# Designing a nanobody against polyhydroxyalkanoic acid synthase

The target was a sequence from a Rhodospirillales protein annotated as polyhydroxyalkanoic acid synthase, possibly a single domain of it.

Target sequence: MPKPLTLSIPHSLGRAEARRRLVDGMGEARARLSALSASVEESWTGDRLEFRVVALAQTIAGHIDVLDDSVEMEVRLPWALALLADRIRSKVTRQGTLMLEKK

The binder was a 121-residue nanobody, numbered here sequentially along its chain.

Starting sequence: QVQLVESGGGLVQAGGSLRLSCTASGYTDGIYLTAWYRQAPGKERELVAAIIRSGSSNYADSVKGRFTISRDNTKNTVSLQMDSLKPEDTAVYYCNAFTLDDDPILLAAFWGQGTQVTVSS

Structure prediction before any mutation:
Amino acid sequence: MPKPLTLSIPHSLGRAEARRRLVDGMGEARARLSALSASVEESWTGDRLEFRVVALAQTIAGHIDVLDDSVEMEVRLPWALALLADRIRSKVTRQGTLMLEKK
Amino acid sequence: QVQLVESGGGLVQAGGSLRLSCTASGYTDGIYLTAWYRQAPGKERELVAAIIRSGSSNYADSVKGRFTISRDNTKNTVSLQMDSLKPEDTAVYYCNAFTLDDDPILLAAFWGQGTQVTVSS
């Protein structure tokens, strides 16, 4: 049984700016997922974003917590995509780090 | 862009075997996962087997021990060997390729046109 993919991306932006950048990045991510004819559900509860993406008869779900000095993410991958968990972790971490860099 | 062509489907008696092939062409360097799906009449498309670039593979419980997915990198071909076939395996089988680029992250999925497998009792 595959375990959830978890990752933590540190930042020095503060919670409000980190959330704003995350919201912007989600817009870009949703646009790319539309090319896969994916259905995307997302909702905020306080500083937690819950998401559910259905594509290719597979469901990816999880949440992102925005904290003062980090963004914490859990992704539950279906069994086929779990084969790529390490690569997905690397790509998400790199993109998240770039998105949250103070510029 | 990736194009996928399936072959190897047909009619077979229960207990028999078939080998499906999926050949990829175009920009194949970005393919990280190749999978076989199937769709029986009146059913939703279901994932059957998947293999990643390194050769690691996994299977749906309903086909474990009977089906084997493999890849031949020299021909950009992924095969599904189907042994001990049952009438319940009757479906259109589709090849799917999933791509994942480095910068920026680009997700894309490509499908073949499907190949019919019919298992008679």

The site was largely helical. It included a hydrophobic surface formed by the target's W79, A80, L83 and L84, a polar stretch with R87, K91 and Q95, R32 and L36 on another helix, and L56 in a loop.

All structures and outcomes below are predictions, untested by experiment. Each mutant was made from, and compared with, the best design so far, called the parent.

## Y59K, F98K, D101L and I105W

Our model suggested that Y59K, F98K, D101L and I105W together hindered recognition of the target. The mutant could not be placed reliably, so its contacts were unknown. In the parent, F98 in CDR3 had rested on target L56 and L81, and I105 on target K91 and Q95. A charge among leucines or an oversized ring could have been costly, but neither was tested alone. The parent was kept.

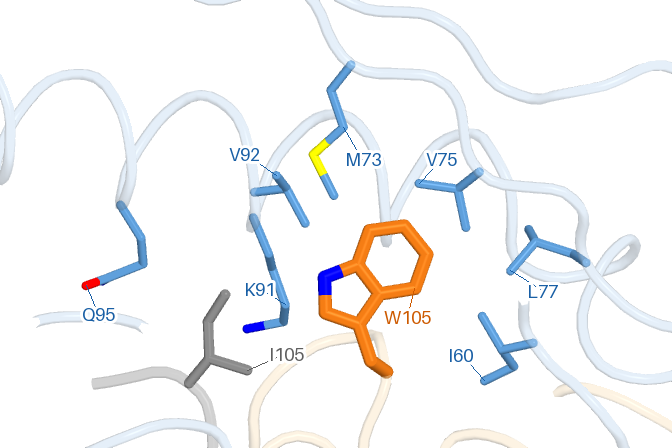
I105W, with the mutant overlaid on the parent's pose near target K91, V92 and Q95, showing the old side chain in gray, the new in orange and target residues in blue. These views use one predicted model apiece and draw its polar contacts as dashes; only those that persist from model to model count as bonds in the text.

## N58G and I105N

With N58G and I105N in place, predicted binding rose. In CDR2, N58 had lain against target W79 and L83; glycine only grazed them, while binder A50 gained contact with W79. In CDR3, N105 gave up isoleucine's packing on target K91 and Q95, but lay against target R32 and still hydrogen-bonded to it.

Glycine may have made room for the tryptophan, and an amide may have suited the polar surroundings, though their contributions could not be separated. This mutant became the parent.

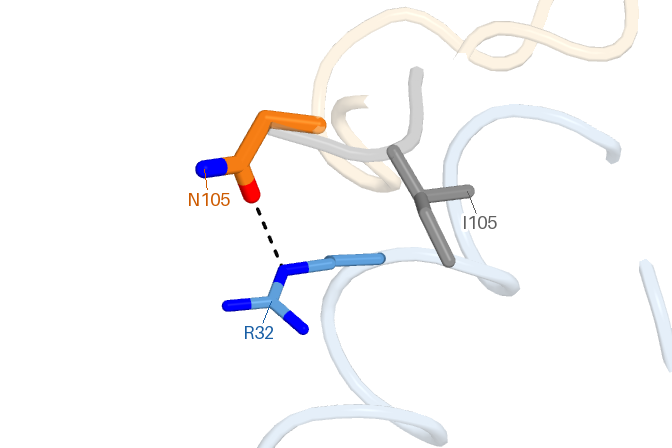
I105N beside target R32, with the old binder overlaid on the new pose.

## Y32E

The complex bearing Y32E was predicted to be tighter than the parent's. This CDR1 tyrosine had packed against target R87 and hydrogen-bonded to it. Glutamate formed a salt bridge with that arginine and lay against both it and target L84.

The gain probably came from complementary charge, with glutamate's methylene groups still supplying nonpolar contact. Y32E was carried forward.

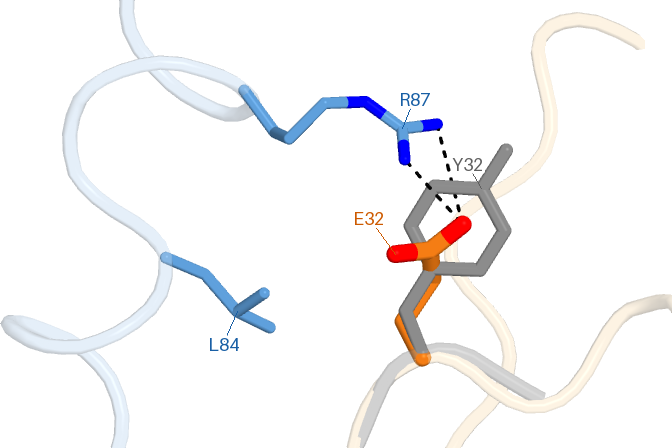
Y32E with target L84 and R87.

## A50M

After A50M, the computed affinity was much lower. The CDR2 alanine had touched target W79, whereas methionine reached A80 and L83 as well. Meanwhile, binder L33 lost its contact with target A80.

More contacts need not mean a better fit: the longer side chain probably crowded a closely packed spot. Alanine stayed.

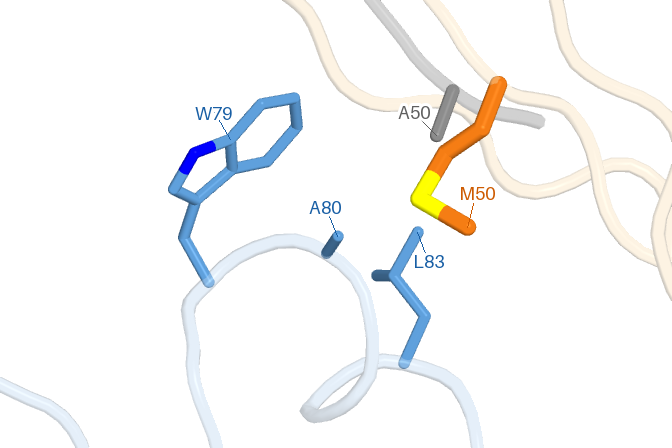
A50M with target W79, A80 and L83.

## L107D

L107D modified CDR3, and predicted affinity held about steady. Leucine had packed against target L36, while aspartate formed a salt bridge with target K91. Binder F98 also lost contact with target L56.

The new ion pair may simply have offset the lost hydrophobic packing. The substitution was not retained.

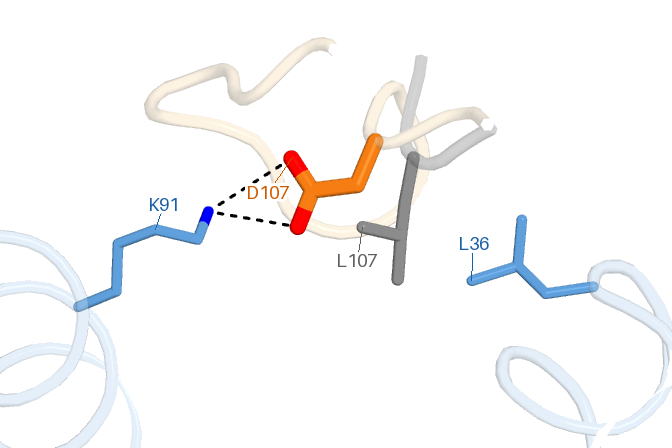
L107D with target L36 and K91.

## L100I, P104D, L107V and A108F

Compared with the parent, the binder carrying L100I, P104D, L107V and A108F in CDR3 showed a loss of predicted affinity. L100 had packed on target R87 and K91 and made a backbone hydrogen bond to R87; isoleucine merely brushed R87. V107 lost hold of target L36, which F108 scarcely reached.

D104 gained a salt bridge with target R87, but this apparently did not make up for the lost packing. No single substitution could be blamed, and all were dropped.

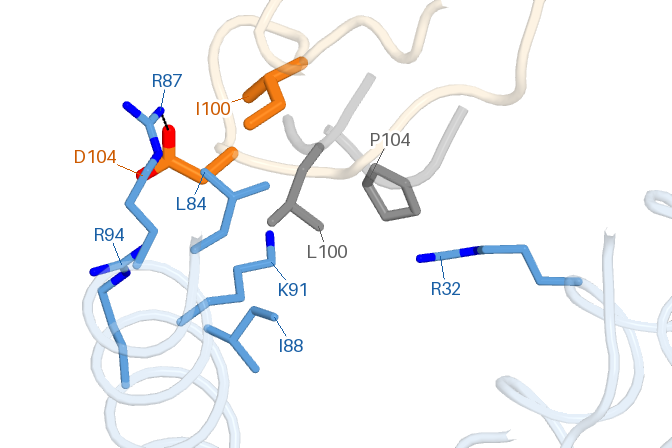
L100I and P104D near target R32, R87, K91 and R94.

## Y59D

Our model suggested that Y59D had little effect on recognition. Tyrosine and aspartate alike only skimmed target W79, so this CDR2 position seemed peripheral. The parent was unchanged.

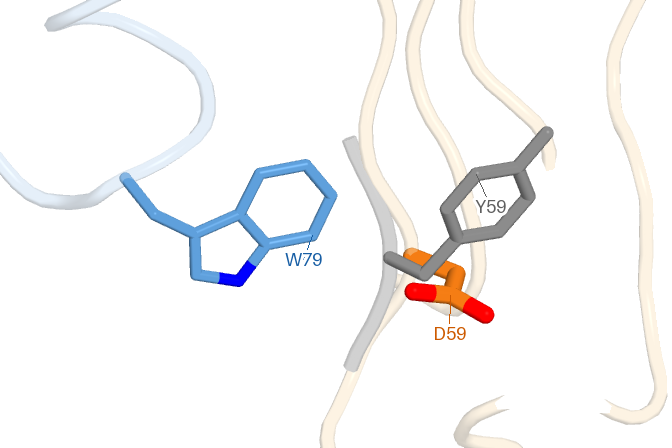
Y59D near target W79.

## I52L

With I52L in place, modelled binding fell. Both side chains packed against target L83 and L84, so the contacts did not explain the loss. The isomers branch at different carbons, and isoleucine's shape may have fitted this CDR2 position better. I52 was kept.

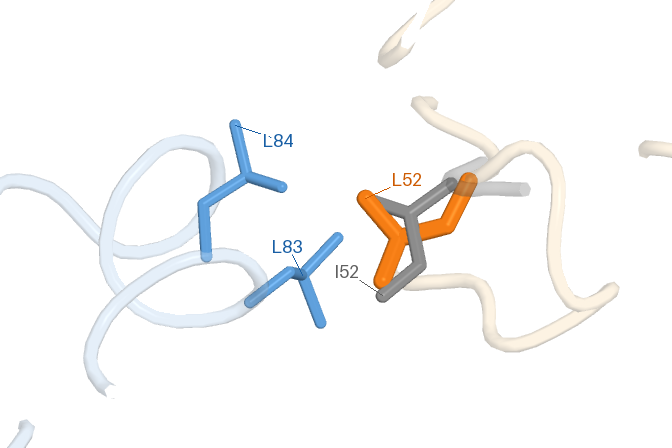
I52L with target L83 and L84.

## I52T, F98L, P104D and L107F

The complex bearing I52T, F98L, P104D and L107F was predicted to be about as tight as the parent's. T52 kept contact with target L83 but not L84, L98 touched nearby target leucines only lightly, and D104 found no stable partner. F107 packed on target I88 instead of L36, and binder N105 and L106 gained contacts with target Q95 and R32, respectively.

Losses and gains may have cancelled, so this did not show that threonine alone was harmless. None was retained.

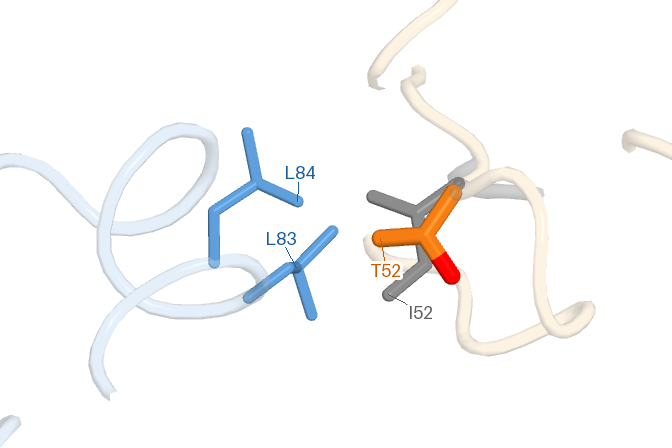
I52T with target L83 and L84.

## I52A and G58F

After I52A and G58F, the expected affinity was lower. A52 reached target L83 but no longer L84. F58 lay against target W79 and A80, while binder L47 and A50 lost W79 and binder L33 lost A80.

The ring seemed to displace existing packing, although shortening position 52 could also have contributed. The parent stood.

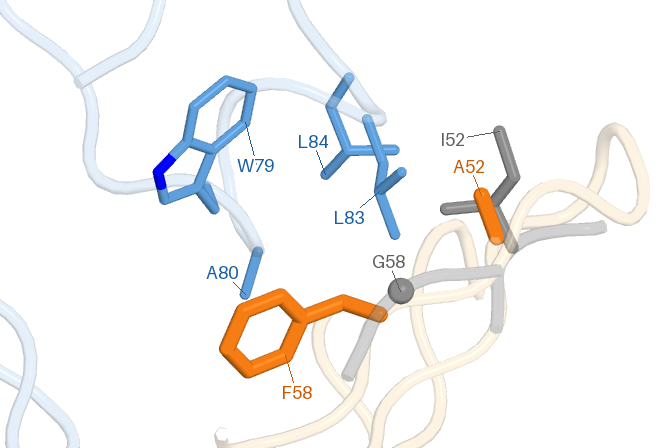
G58F and I52A with target W79, A80, L83 and L84.

## L33I, S57Y, G58L and A108H

L33I, S57Y, G58L and A108H were introduced together, and predicted affinity fell sharply. The model gave no dependable arrangement for the complex. In the parent, binder L33 had packed on target A80 and L84, and the other positions made only glancing contact.

Added bulk at 57 and 58, beside target L83 and W79, was one possible cause. The set was discarded.

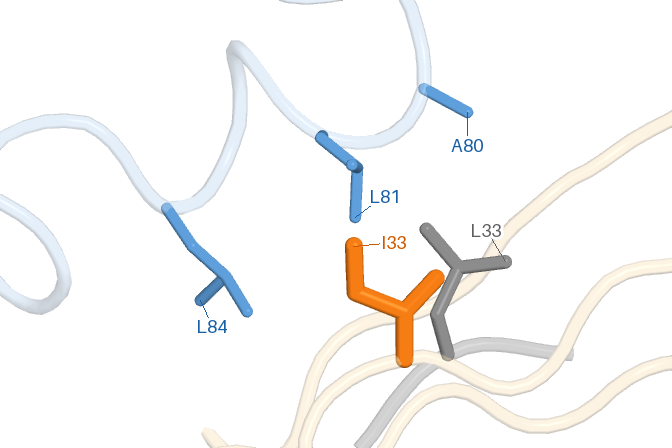
L33I near target A80, L81 and L84.

## L33I and Y59D

Compared with the parent, the binder carrying L33I and Y59D showed essentially no change in predicted affinity. In CDR1, I33 preserved leucine's packing on target A80 and L84, and D59 again stayed at the edge of target W79.

This suggested that L33I alone had not caused the previous mutant's loss. Neither substitution was adopted.

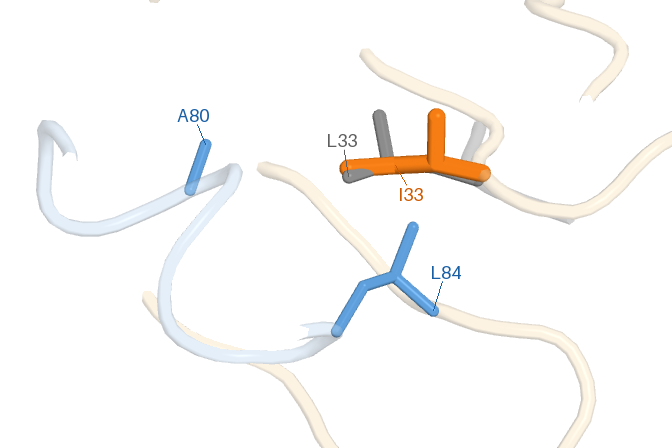
L33I with target A80 and L84.

## D102S

Our model suggested that D102S left recognition about the same. The CDR3 aspartate had formed a salt bridge with target R94, whereas serine made no lasting contact. Exposed ion pairs compete with water, which may be why this one contributed little. D102 remained.

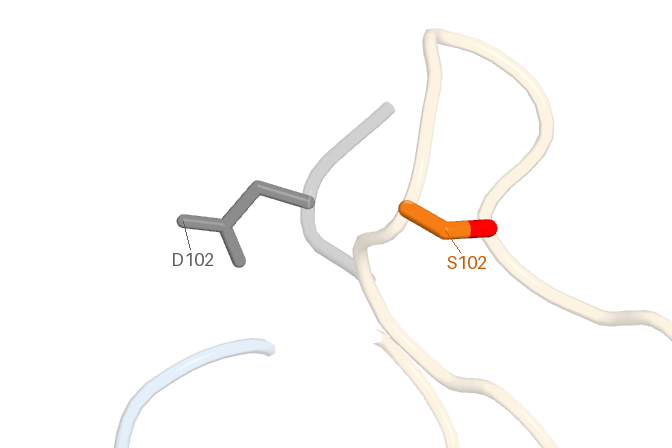
D102S, with the old binder overlaid on the new pose and no target residue close enough to be drawn.

## L100M

With L100M in place, predicted binding rose. Methionine kept leucine's packing against target R87 and K91 and the backbone hydrogen bond to R87. Nearby, binder F98 shifted from target L56 to L36 and L84, and binder N105 gained packing on target R32.

The flexible, unbranched side chain may have lain more easily along the arginine and lysine stems, letting CDR3 settle. This mutant became the parent.

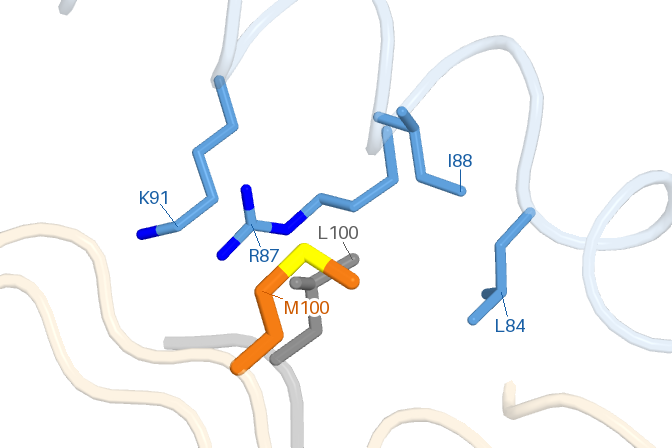
L100M with target L84, R87, I88 and K91.

## S57G

The complex bearing S57G was predicted to be about as tight as the parent's. Serine and glycine both sat at the fringe of target L83, so this CDR2 side chain apparently added little. The parent was kept.

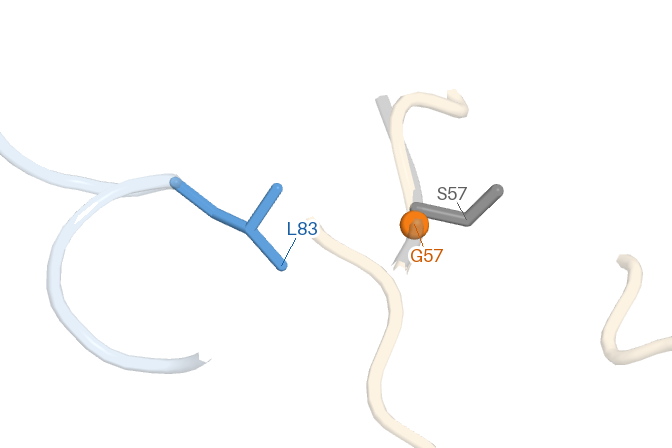
S57G near target L83.

## S54N, S57G, Y59V and D101Y

After S54N, S57G, Y59V and D101Y, the computed affinity was higher. Position 54 remained without a stable target contact, and G57 and V59 only grazed target L83 and W79. Y101 kept the hydrogen bond to target K91, which came from the backbone and so did not require aspartate. Binder M100 lost its packing on K91.

The contacts did not account for the gain, and no one substitution could be credited. All four were retained.

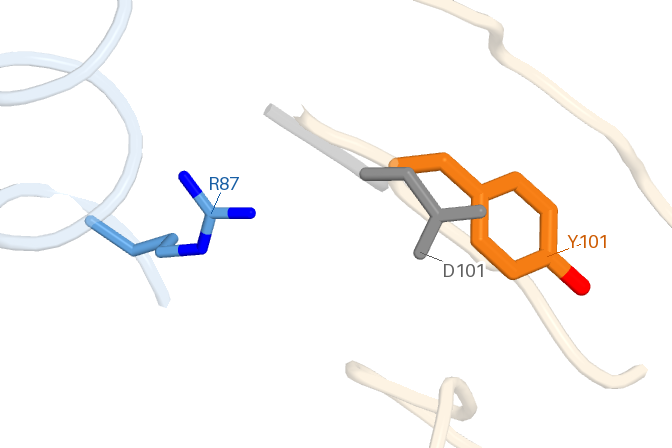
D101Y near target R87.

## The resulting design

This last mutant was the best overall, with a confidently modelled interface and much stronger predicted binding than the starting nanobody. It carried Y32E, S54N, S57G, N58G, Y59V, L100M, D101Y and I105N.

Final sequence: QVQLVESGGGLVQAGGSLRLSCTASGYTDGIELTAWYRQAPGKERELVAAIIRNGSGGVADSVKGRFTISRDNTKNTVSLQMDSLKPEDTAVYYCNAFTMYDDPNLLAAFWGQGTQVTVSS

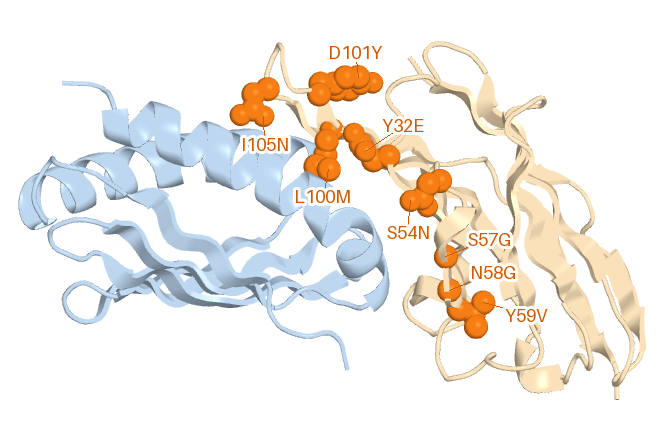
The final complex, with the target in pale blue, the binder in pale orange and side chains that differ from the start as orange spheres.

## What this target wants from a binder

Against the target's W79, A80, L83 and L84, the predictions favored closely fitted hydrophobic residues: leucine or isoleucine at binder position 33, alanine at 50 and isoleucine at 52, alongside framework L47. The best designs also had glycine at 58. Methionine at 50 and leucine at 52 were disfavored, and bulk at 58 appeared only in mutants predicted to bind less well.

Along the polar stretch, the predictions favored glutamate at binder position 32 to pair with target R87, and methionine at 100 to lie against it. Asparagine at 105, adopted together with G58, ended up hydrogen-bonding to target R32, K91 and Q95. Binder F98 and L107 covered target L36, while Y37, A109 and W111 met target L56.

Not every charge pair mattered: adding one at binder position 107 or removing one at 102 barely changed predicted affinity, and 57 and 59 tolerated some variation. Overall, the predictions favored a well-placed acid opposite target R87, flexible nonpolar packing beside it, and no crowding around target W79.